# Designing an antibody Fv against a DUF6916 protein

How does an antibody grip a surface that mixes charges, prolines and aromatic rings? Charged groups need partners to compensate for lost water, while nonpolar surfaces need side chains of matching shape. Our site poses both problems across several β-strands and adjoining loops of a DUF6916 domain-containing protein from Undibacterium.

Target sequence: MTISLSLFQAHTGSCFDIFFDNQQQLRLQLQEVSQKPCEPGYQAFSLLFFCDGIYQLEQNTYPLQHPELGENMIFLVPVAQQGTGVLYQATYYIKAE

Starting Fv: VH: EVQLLESGGGLEQPGGSLRLSCVVSGFTLRGAFMNWVRQAPGKGLEWVAIILGDGDKTYHADSVKGRFTISRDDSKNTLFLQMNNLRAEDTAVYYCTTELFGRRGGDQDFWGQGTLVTVSS VL: DIVMTQSPLSLPVSPGEPASISCRSTQSLLSNGLIALDWYLQKPGQSPQLLIYLASKRASGVPDRFSGSGSGTYFTLKISRVEAEDFGVYYCVQSLHFPRTFGQGTKLEIK

Computed backbone of the complex, before any changes:
Amino acid sequence: MTISLSLFQAHTGSCFDIFFDNQQQLRLQLQEVSQKPCEPGYQAFSLLFFCDGIYQLEQNTYPLQHPELGENMIFLVPVAQQGTGVLYQATYYIKAE
Amino acid sequence: EVQLLESGGGLEQPGGSLRLSCVVSGFTLRGAFMNWVRQAPGKGLEWVAIILGDGDKTYHADSVKGRFTISRDDSKNTLFLQMNNLRAEDTAVYYCTTELFGRRGGDQDFWGQGTLVTVSS
Amino acid sequence: DIVMTQSPLSLPVSPGEPASISCRSTQSLLSNGLIALDWYLQKPGQSPQLLIYLASKRASGVPDRFSGSGSGTYFTLKISRVEAEDFGVYYCVQSLHFPRTFGQGTKLEIK
């Protein structure tokens, strides 16, 4: 699946899953899609995911699964705690379509 | 608390080299848009370079292109500016600064205190 | 390169008076519904601090006496009543294109 601002904006609030080989999974909620002005022909935006629970992901690229968007390899950076969970951010500066 | 601390400035001769560092604490550097901005003594602000968060894409001002290289070391949470073939007009205070958006403070940015680079014979 | 031109370059004011600073760009700063124009204040001996982003939004902790307006190529920063802590040099900057470019600065100084 191709990452784009409009596709992720349309799915704000929805959940993505990471499946691990031991049949465990983590569920991340896309809480926010933020954009920044940038040169024409480009899009600059960030994705903010929330994952509740005691496990914290290290910053890395993960295969996030979504029922409509399919699999997306997304580099996640832990940026804050929220309640008992963690907020993760992915940031993009890519050509617009 | 977010802090940016520049170091590595000093006196150098034309044609020489310096490497500036910006140690970041209070947030993870990787994924952030980071800039170097300079200010010659008694003058205004001049943008020098940016490194984008994803994919390590970089842009440099024409005045430094080919001579300066912005980079980062994620394991040390540190931003760098490699400055080669220095010229007198590179004399300035160099600031590292964030270009944030979204939850990480789009209504706020952070600046270091600056490090002075002097290029003279 | 986008050239940013500020006016005036020096603005003497007395505390309690209003102040207005303008900034012009050689190209529109509107893209994707957002305006890539920010305002900074640099007080003597300090690093710049963000006042206004996206032309009109106040940064965190900035008092409501500061307001920004404008679109396209002409922008204004207004201070409704200048306070002692407001003196320093004001810069506009565009963040739409590379290179990022600053205005020359406007020195707000005691009359």
């Amino acid at each position: 699946m191709t990452i784009s601002l409009s596709l992720f904006q349309a799915h704000t609030g929805s959940c993505f899953d990471i499946f691990f080989d031991n049949q465990q999974q983590l569920r991340l909620q896309l809480q926010e899609v933020s954009q920044k002005p940038c040169e024409p022909g480009y899009q600059a935006f960030s994705l903010l995911f929330f994952c509740d629970g005691i496990y914290q992901l290290e910053q890395n690229t993960y295969p996030l699964q979504h029922p409509e968007l399919g699999e997306n390899m997304i580099f996640l950076v832990p940026v804050a705690q929220q309640g008992t969970g963690v907020l993760y951010q992915a940031t993009y500066y890519i050509k617009a379509e | 608390e977010v802090q940016l601390l520049e170091s590595g400035g000093g006196l150098e001769q034309p044609g020489g080299s310096l490497r500036l560092s910006c140690v970041v604490s209070g947030f993870t550097l990787r994924g952030a848009f980071m800039n170097w901005v300079r200010q010659a003594p008694g003058k205004g602000l001049e943008w020098v370079a940016i490194i984008l968060g994803d994919g390590d894409k970089t842009y440099h001002a024409d005045s430094v292109k080919g001579r300066f290289t912005i980079s980062r070391d994620d394991s040390k949470n540190t931003l760098f500016l490699q400055m080669n073939n220095l010229r007198a007009e590179d004399t300035a205070v160099y600031y590292c600064t964030t270009e944030l958006f979204g939850r990480r403070g789009g209504d706020q940015d952070f600046w270091g205190q600056g490090t002075l680079v002097t290029v003279s014979s | 390169d986008i050239v940013m031109t500020q006016s005036p370059l020096s603005l003497p004011v007395s505390p309690g008076e209003p102040a207005s600073i303008s900034c012009r760009s050689t190209q529109s700063l509107l893209s994707n519904g957002l305006i890539a124009l920010d305002w900074y204040l640099q007080k003597p001996g300090q690093s710049p601090q963000l006042l206004i982003y996206l032309a009109s939004k106040r940064a965190s902790g900035v008092p409501d006496r500061f307001s920004g307006s404008g679109s396209g190529t002409y922008f204004t920063l207004k201070i409704s009543r200048v306070e002692a802590e407001d003196f320093g040099v004001y810069y506009c900057v565009q963040s739409l294109h590379f290179p990022r470019t600053f205005g020359q600065g406007t020195k707000l100084e005691i009359k």

All structures and changes in binding here are computational predictions, unconfirmed by measurement. Numbering runs sequentially along each chain. Antibody residues carry VH or VL, and all others belong to the target.

Initially, the VH loops lie mainly against the strands, including Lys36, Thr91 and Tyr93, while the VL loops cover Gln35 to Pro40. Each round mutates the best design so far, called the parent.

## Round 1: VH Asp54Glu and VL Ser31Tyr

We begin with VH Asp54Glu and VL Ser31Tyr, for which predicted binding worsens. In the parent, VH Asp54 rests against Tyr92, and VL Ser31 hydrogen-bonds to the Cys38 backbone. Both replacements are larger, but the variant cannot be placed reliably, and neither can be blamed individually. The parent stays.

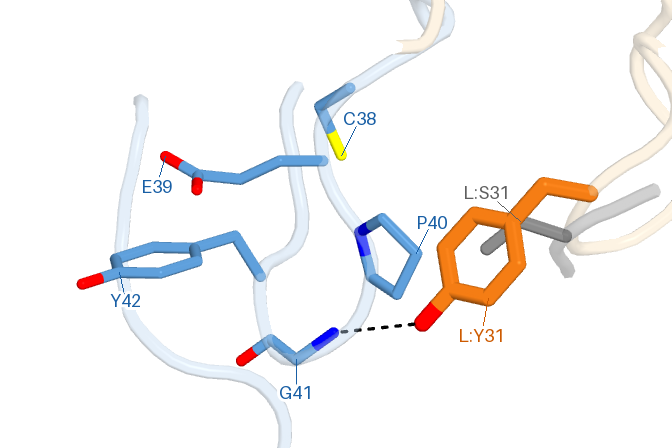
VL Ser31Tyr beside target Cys38 to Tyr42, with the old side chain gray, the new one orange and target residues blue. The close-ups each come from a single predicted structure, whose polar contacts are dashed; only those that persist from model to model count as bonds in the text.

## Round 2: VH Leu100Gly and VL Leu34Asp

In brief, the prediction for VH Leu100Gly with VL Leu34Asp is much worse. VH Leu100 only grazes Lys36, whereas VL Leu34 covers Gln35, Lys36 and Pro37. The new pose is uncertain, but aspartate may suit that partly nonpolar surface poorly, and glycine may loosen CDR-H3. We discard both.

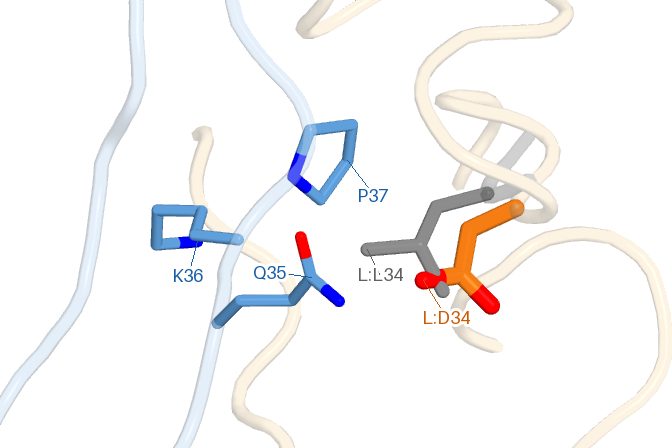
VL Leu34Asp, overlaid on the parent's pose, near target Gln35, Lys36 and Pro37.

## Round 3: VH Gly102Arg

Set against the parent, VH Gly102Arg is inferior in predicted binding. The glycine lightly touches Ser34 and Ser46. Arginine might in principle pair with nearby Glu32, but no dependable pose emerges, perhaps because space is short. Glycine stays.

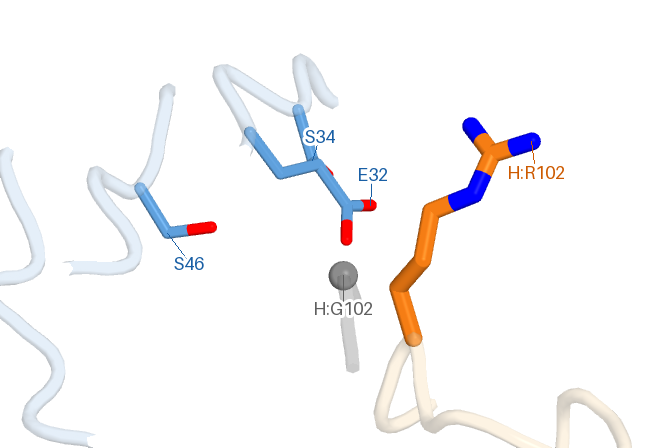
VH Gly102Arg, overlaid on the parent's pose, near target Glu32, Ser34 and Ser46.

## Round 4: VL Ser31Ile and VL Leu34Ala

Modeling suggests that VL Ser31Ile with VL Leu34Ala greatly loosens binding. Isoleucine lacks the hydroxyl that bonds to Cys38, and alanine offers less surface to Gln35, Lys36 and Pro37. Either could matter, though the variant's placement is unresolved. Neither is kept.

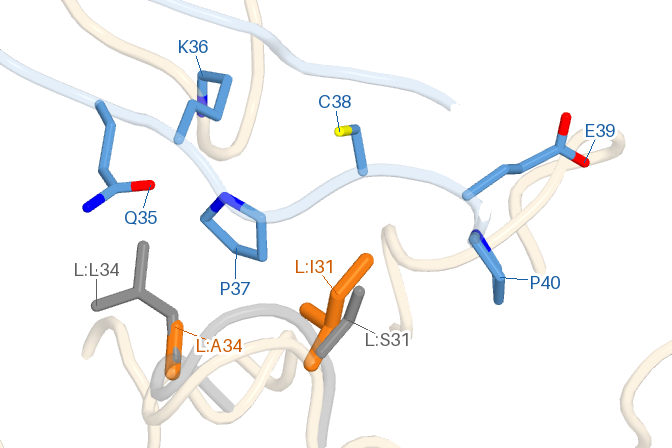
VL Leu34Ala and Ser31Ile, overlaid on the parent's pose, along target Gln35 to Pro40.

## Round 5: VH Gly102Ile

The VH Gly102Ile variant is predicted to bind less tightly than the parent. Like arginine, isoleucine yields no trustworthy pose. Since charged and nonpolar replacements both lose, we infer that this spot beside Ser34 and Ser46 needs glycine's small size or backbone freedom, and we retain it.

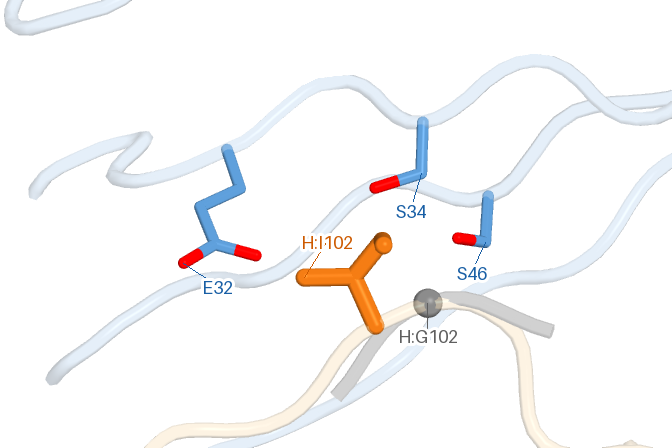
VH Gly102Ile near target Glu32, Ser34 and Ser46.

## Round 6: VH Leu52Ile

The computed affinity of VH Leu52Ile comes out ahead. Both isomers lie against Tyr93, but isoleucine branches nearer the backbone, which may improve the fit to the ring. VH Lys57 now also meets Tyr93, while VL Arg100 approaches Lys36, a potentially repulsive pairing. This variant becomes the parent.

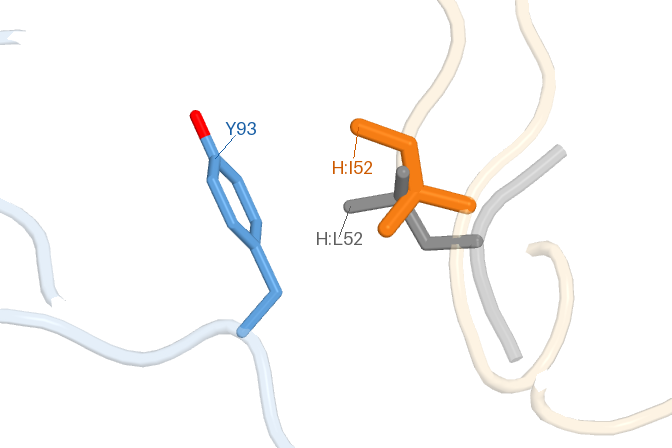
VH Leu52Ile beside target Tyr93.

## Round 7: VH Phe33Tyr and VH Lys57Leu

For VH Phe33Tyr with VH Lys57Leu, predicted binding worsens sharply. Both original residues contact Tyr93, and VH Phe33 also meets Lys36. The added hydroxyl may lack room, or branched leucine may fit less well than flexible lysine. With the pose in doubt, these remain guesses. We drop the pair.

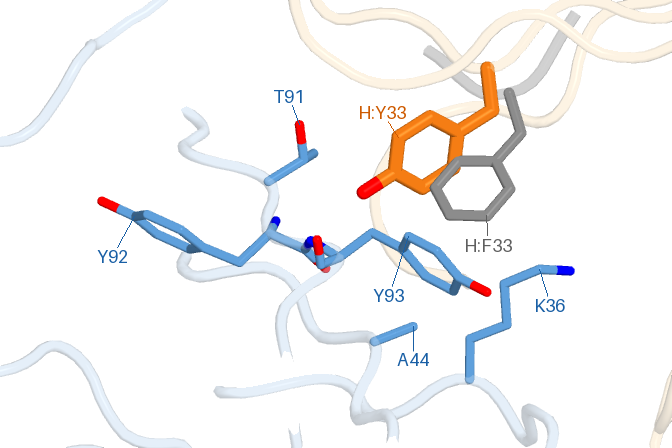
VH Phe33Tyr, overlaid on the parent's pose, among target Lys36, Ala44, Thr91, Tyr92 and Tyr93.

## Round 8: VH Phe33Leu and VL Leu34Arg

Summed up, VH Phe33Leu with VL Leu34Arg is predicted to be far worse. One mutation removes the ring against Lys36 and Tyr93, and the other puts positive charge where leucine covers Gln35, Lys36 and Pro37. Lost packing and repulsion are both plausible, but no reliable structure distinguishes them. The parent stands.

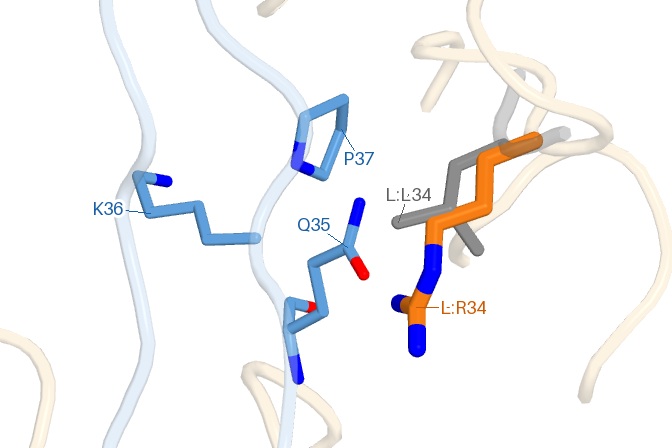
VL Leu34Arg, overlaid on the parent's pose, near target Gln35, Lys36 and Pro37.

## Round 9: VL Ser31Tyr and VL Ser95Asn

Compared with the parent, VL Ser31Tyr with VL Ser95Asn is far superior in predicted binding. VL Tyr31 trades the hydrogen bond to Cys38 for packing against Pro40, and aromatic rings often pair well with proline. VL Asn95 brushes Lys36 and Pro37, where serine brushed only Pro37. Elsewhere, VH Tyr59 gains hydrogen bonds to Glu39 and Tyr93, and VH Arg104 gains a backbone hydrogen bond with Gln89.

Notice that the same tyrosine was part of a losing pair in round 1. Its partner and parent both differ now, so we cannot credit either mutation alone. Both pass into the new parent.

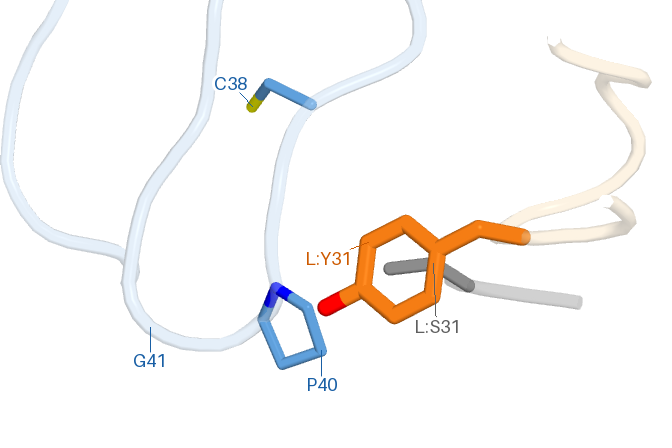
VL Ser31Tyr near target Cys38, Pro40 and Gly41.

## Round 10: VL Ala36Lys

The model suggests that VL Ala36Lys weakens binding substantially. Alanine's methyl group sits against Pro37. A long, positive side chain could crowd that proline or repel the target's Lys36, although its placement is uncertain. Alanine remains.

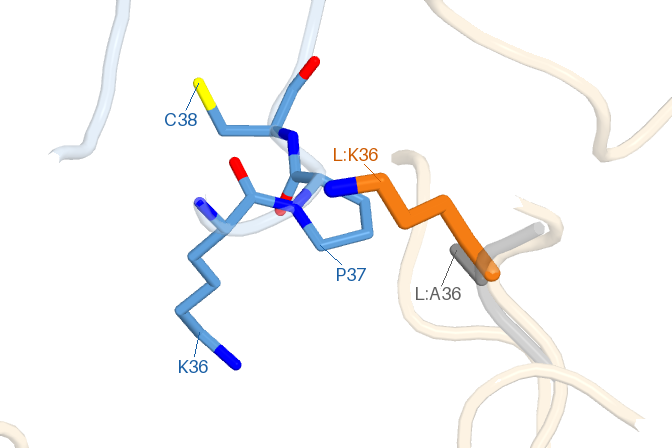
VL Ala36Lys, overlaid on the parent's pose, near target Lys36, Pro37 and Cys38.

## Round 11: VH Thr28Leu

With VH Thr28Leu, the complex is expected to be much weaker. Threonine hydrogen-bonds to Gln59 and nestles against Gln59, Phe75 and Val77. Leucine still touches Gln59 and Val77 and reaches Pro78, but gives up the hydrogen bond and Phe75. The hydrogen bonds gained in round 9 also vanish, suggesting that the disturbance spreads across the interface. We keep threonine.

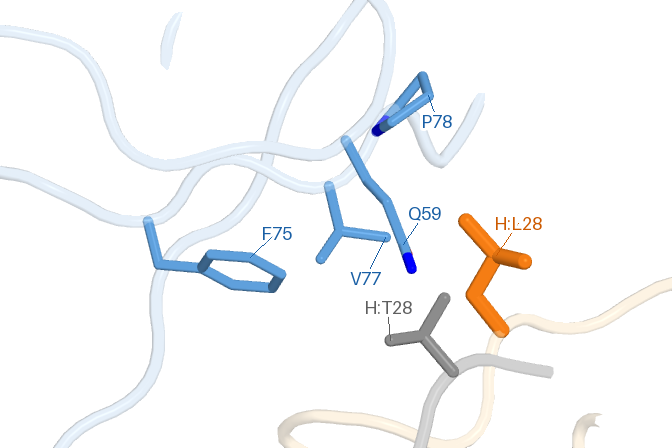
VH Thr28Leu among target Gln59, Phe75, Val77 and Pro78.

## Round 12: VH Arg30Leu and VH Phe33His

In predicted affinity, VH Arg30Leu with VH Phe33His falls far behind. VH Arg30 lies against Phe75, and VH Phe33 now contacts Lys36, Ala44 and Tyr93. Leucine has less reach, and histidine's smaller, polar ring may fill that space poorly. No convincing pose is available to check either idea, and neither mutation advances.

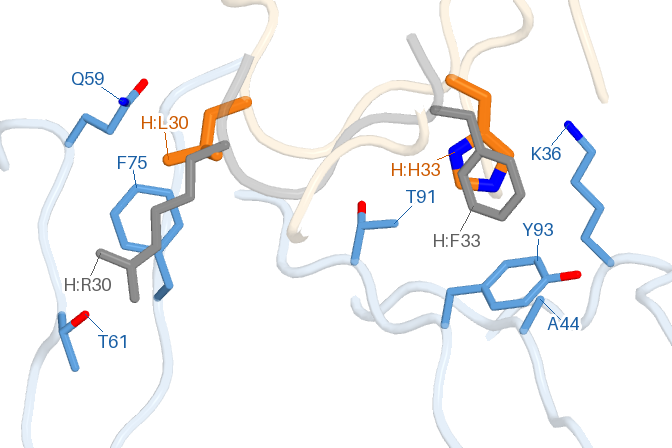
VH Phe33His and Arg30Leu with target Lys36, Ala44, Gln59, Thr61, Phe75, Thr91 and Tyr93.

## Round 13: VL Phe98Ser

Next comes VL Phe98Ser, and predicted binding deteriorates markedly. The phenylalanine packs against Glu39. Serine could hydrogen-bond in principle, but the variant has no secure pose, suggesting that the ring's bulk matters even beside a charged residue. Phenylalanine stays.

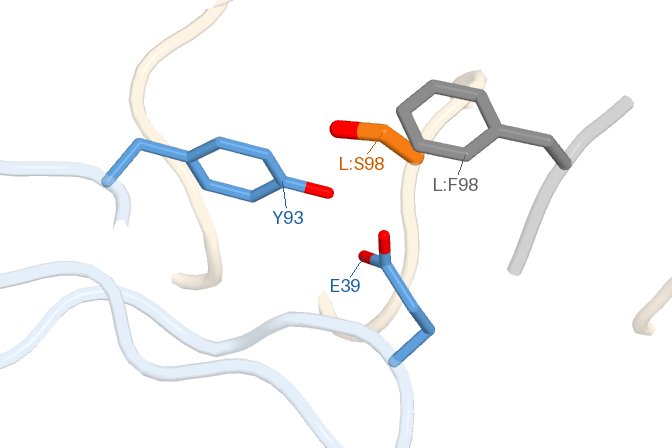
VL Phe98Ser, overlaid on the parent's pose, near target Glu39 and Tyr93.

## Round 14: VH Ile52Met and VL Leu34Arg

The computed verdict on VH Ile52Met with VL Leu34Arg is much worse. Flexible methionine replaces the branched contact with Tyr93, and arginine again replaces the leucine over Gln35, Lys36 and Pro37. The pose is unreliable, and we reject the pair. Every replacement of VL Leu34 has lost heavily, which suggests leucine matters, though each came with another mutation.

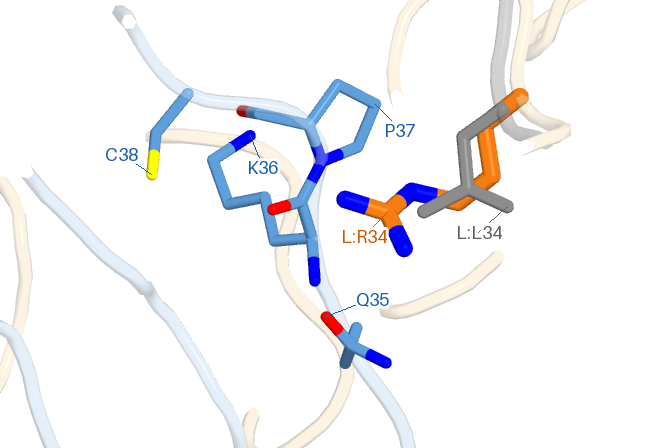
VL Leu34Arg, overlaid on the parent's pose, along target Gln35 to Cys38.

## Round 15: VH Arg104Gly and VL Tyr31Trp

Against the parent, VH Arg104Gly with VL Tyr31Trp is far inferior in modeled binding. VH Arg104 leans on Val77 and makes a backbone hydrogen bond with Gln89. Glycine removes its side chain, while tryptophan may be oversized for tyrosine's place on Pro40. The uncertain pose leaves the cause open, and the parent is unchanged.

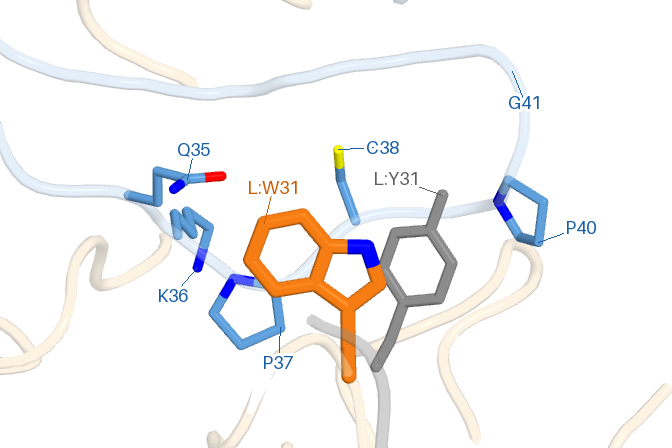
VL Tyr31Trp, overlaid on the parent's pose, near target Gln35 to Cys38, Pro40 and Gly41.

## Round 16: VH Phe101Thr

The modeled complex indicates that VH Phe101Thr loosens binding considerably. Phenylalanine spans Lys36, Ala44, Phe45 and Thr91. Threonine preserves the backbone hydrogen bond with Gln89 and still touches Lys36 and Thr91, but loses Ala44 and Phe45. The backbone hydrogen bond between VH Gly31 and Thr91 also disappears. The ring apparently fills space that threonine cannot, so it stays.

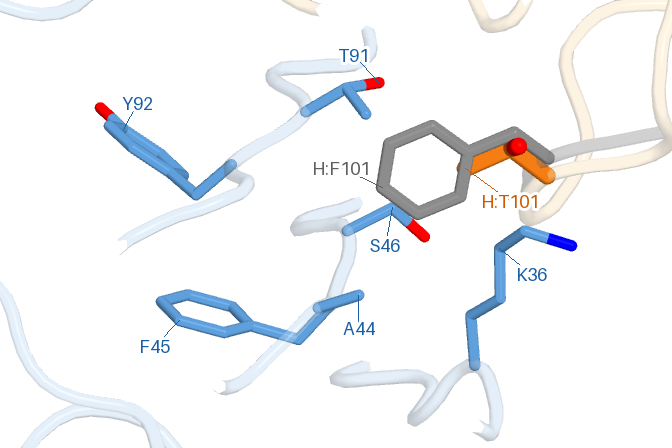
VH Phe101Thr among target Lys36, Ala44, Phe45, Ser46, Thr91 and Tyr92.

## Round 17: VH Glu99Lys

The VH Glu99Lys variant is predicted to bind far less tightly than the parent. Glutamate packs against Lys36 and forms a salt bridge with it. Reversing the charge probably turns attraction into repulsion, though the variant cannot be positioned with confidence. Glutamate is retained.

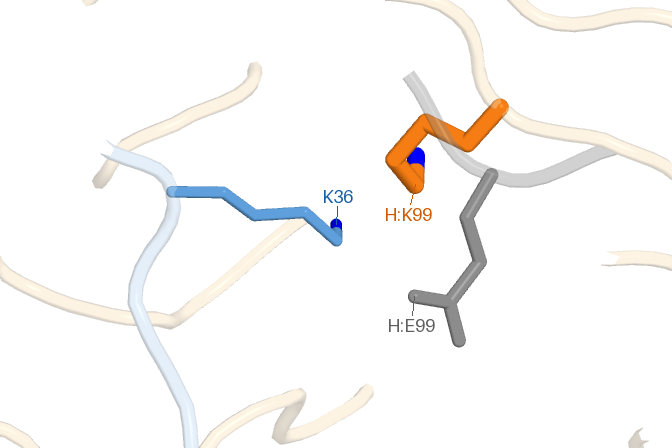
VH Glu99Lys, overlaid on the parent's pose, beside target Lys36.

## The final design

The best design comes from round 9 and carries VH Leu52Ile, VL Ser31Tyr and VL Ser95Asn. Its predicted binding far exceeds that of the start, and its interface is modeled with confidence.

Final Fv: VH: EVQLLESGGGLEQPGGSLRLSCVVSGFTLRGAFMNWVRQAPGKGLEWVAIIIGDGDKTYHADSVKGRFTISRDDSKNTLFLQMNNLRAEDTAVYYCTTELFGRRGGDQDFWGQGTLVTVSS VL: DIVMTQSPLSLPVSPGEPASISCRSTQSLLYNGLIALDWYLQKPGQSPQLLIYLASKRASGVPDRFSGSGSGTYFTLKISRVEAEDFGVYYCVQNLHFPRTFGQGTKLEIK

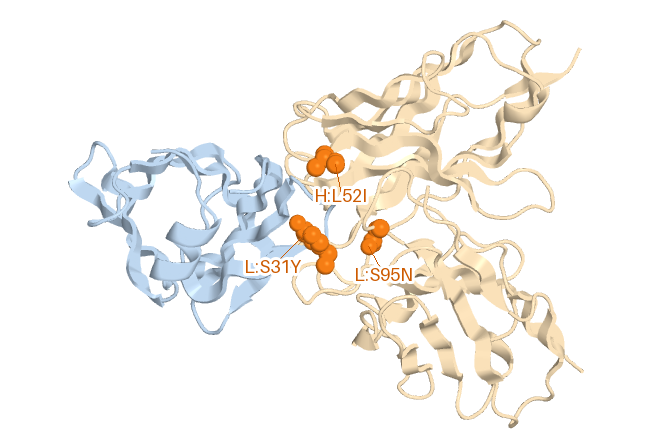
The final complex, with the target pale blue, the binder pale orange and side chains that differ from the start as orange spheres.

## What this target wants from a binder

The predictions favor surrounding Lys36 with a complementary charge, VH Glu99, and nonpolar surfaces, VH Phe101, VH Phe33 and VL Leu34. Support for the last two is less direct because they were changed only in pairs.

Along the adjoining loop, the models favor small VL Ala36 against Pro37 and bulky VL Phe98 against Glu39. VL Tyr31 on Pro40 is supported only in combination with VL Asn95. On the strands, they favor branched VH Ile52 against Tyr93, and compact VH Thr28, hydrogen-bonding to Gln59 beside Phe75. The salt bridge from VH Arg103 to Glu32, the hydrogen bonds from VH Tyr59 and the backbone pairing of VL Leu96 with Glu39 also feature, but are untested by mutation.

The predictions argue against adding positive charge near Lys36, placing bulky side chains at VH Gly102 or VL Ala36, and exchanging VH Phe101 or VL Phe98 for small polar residues.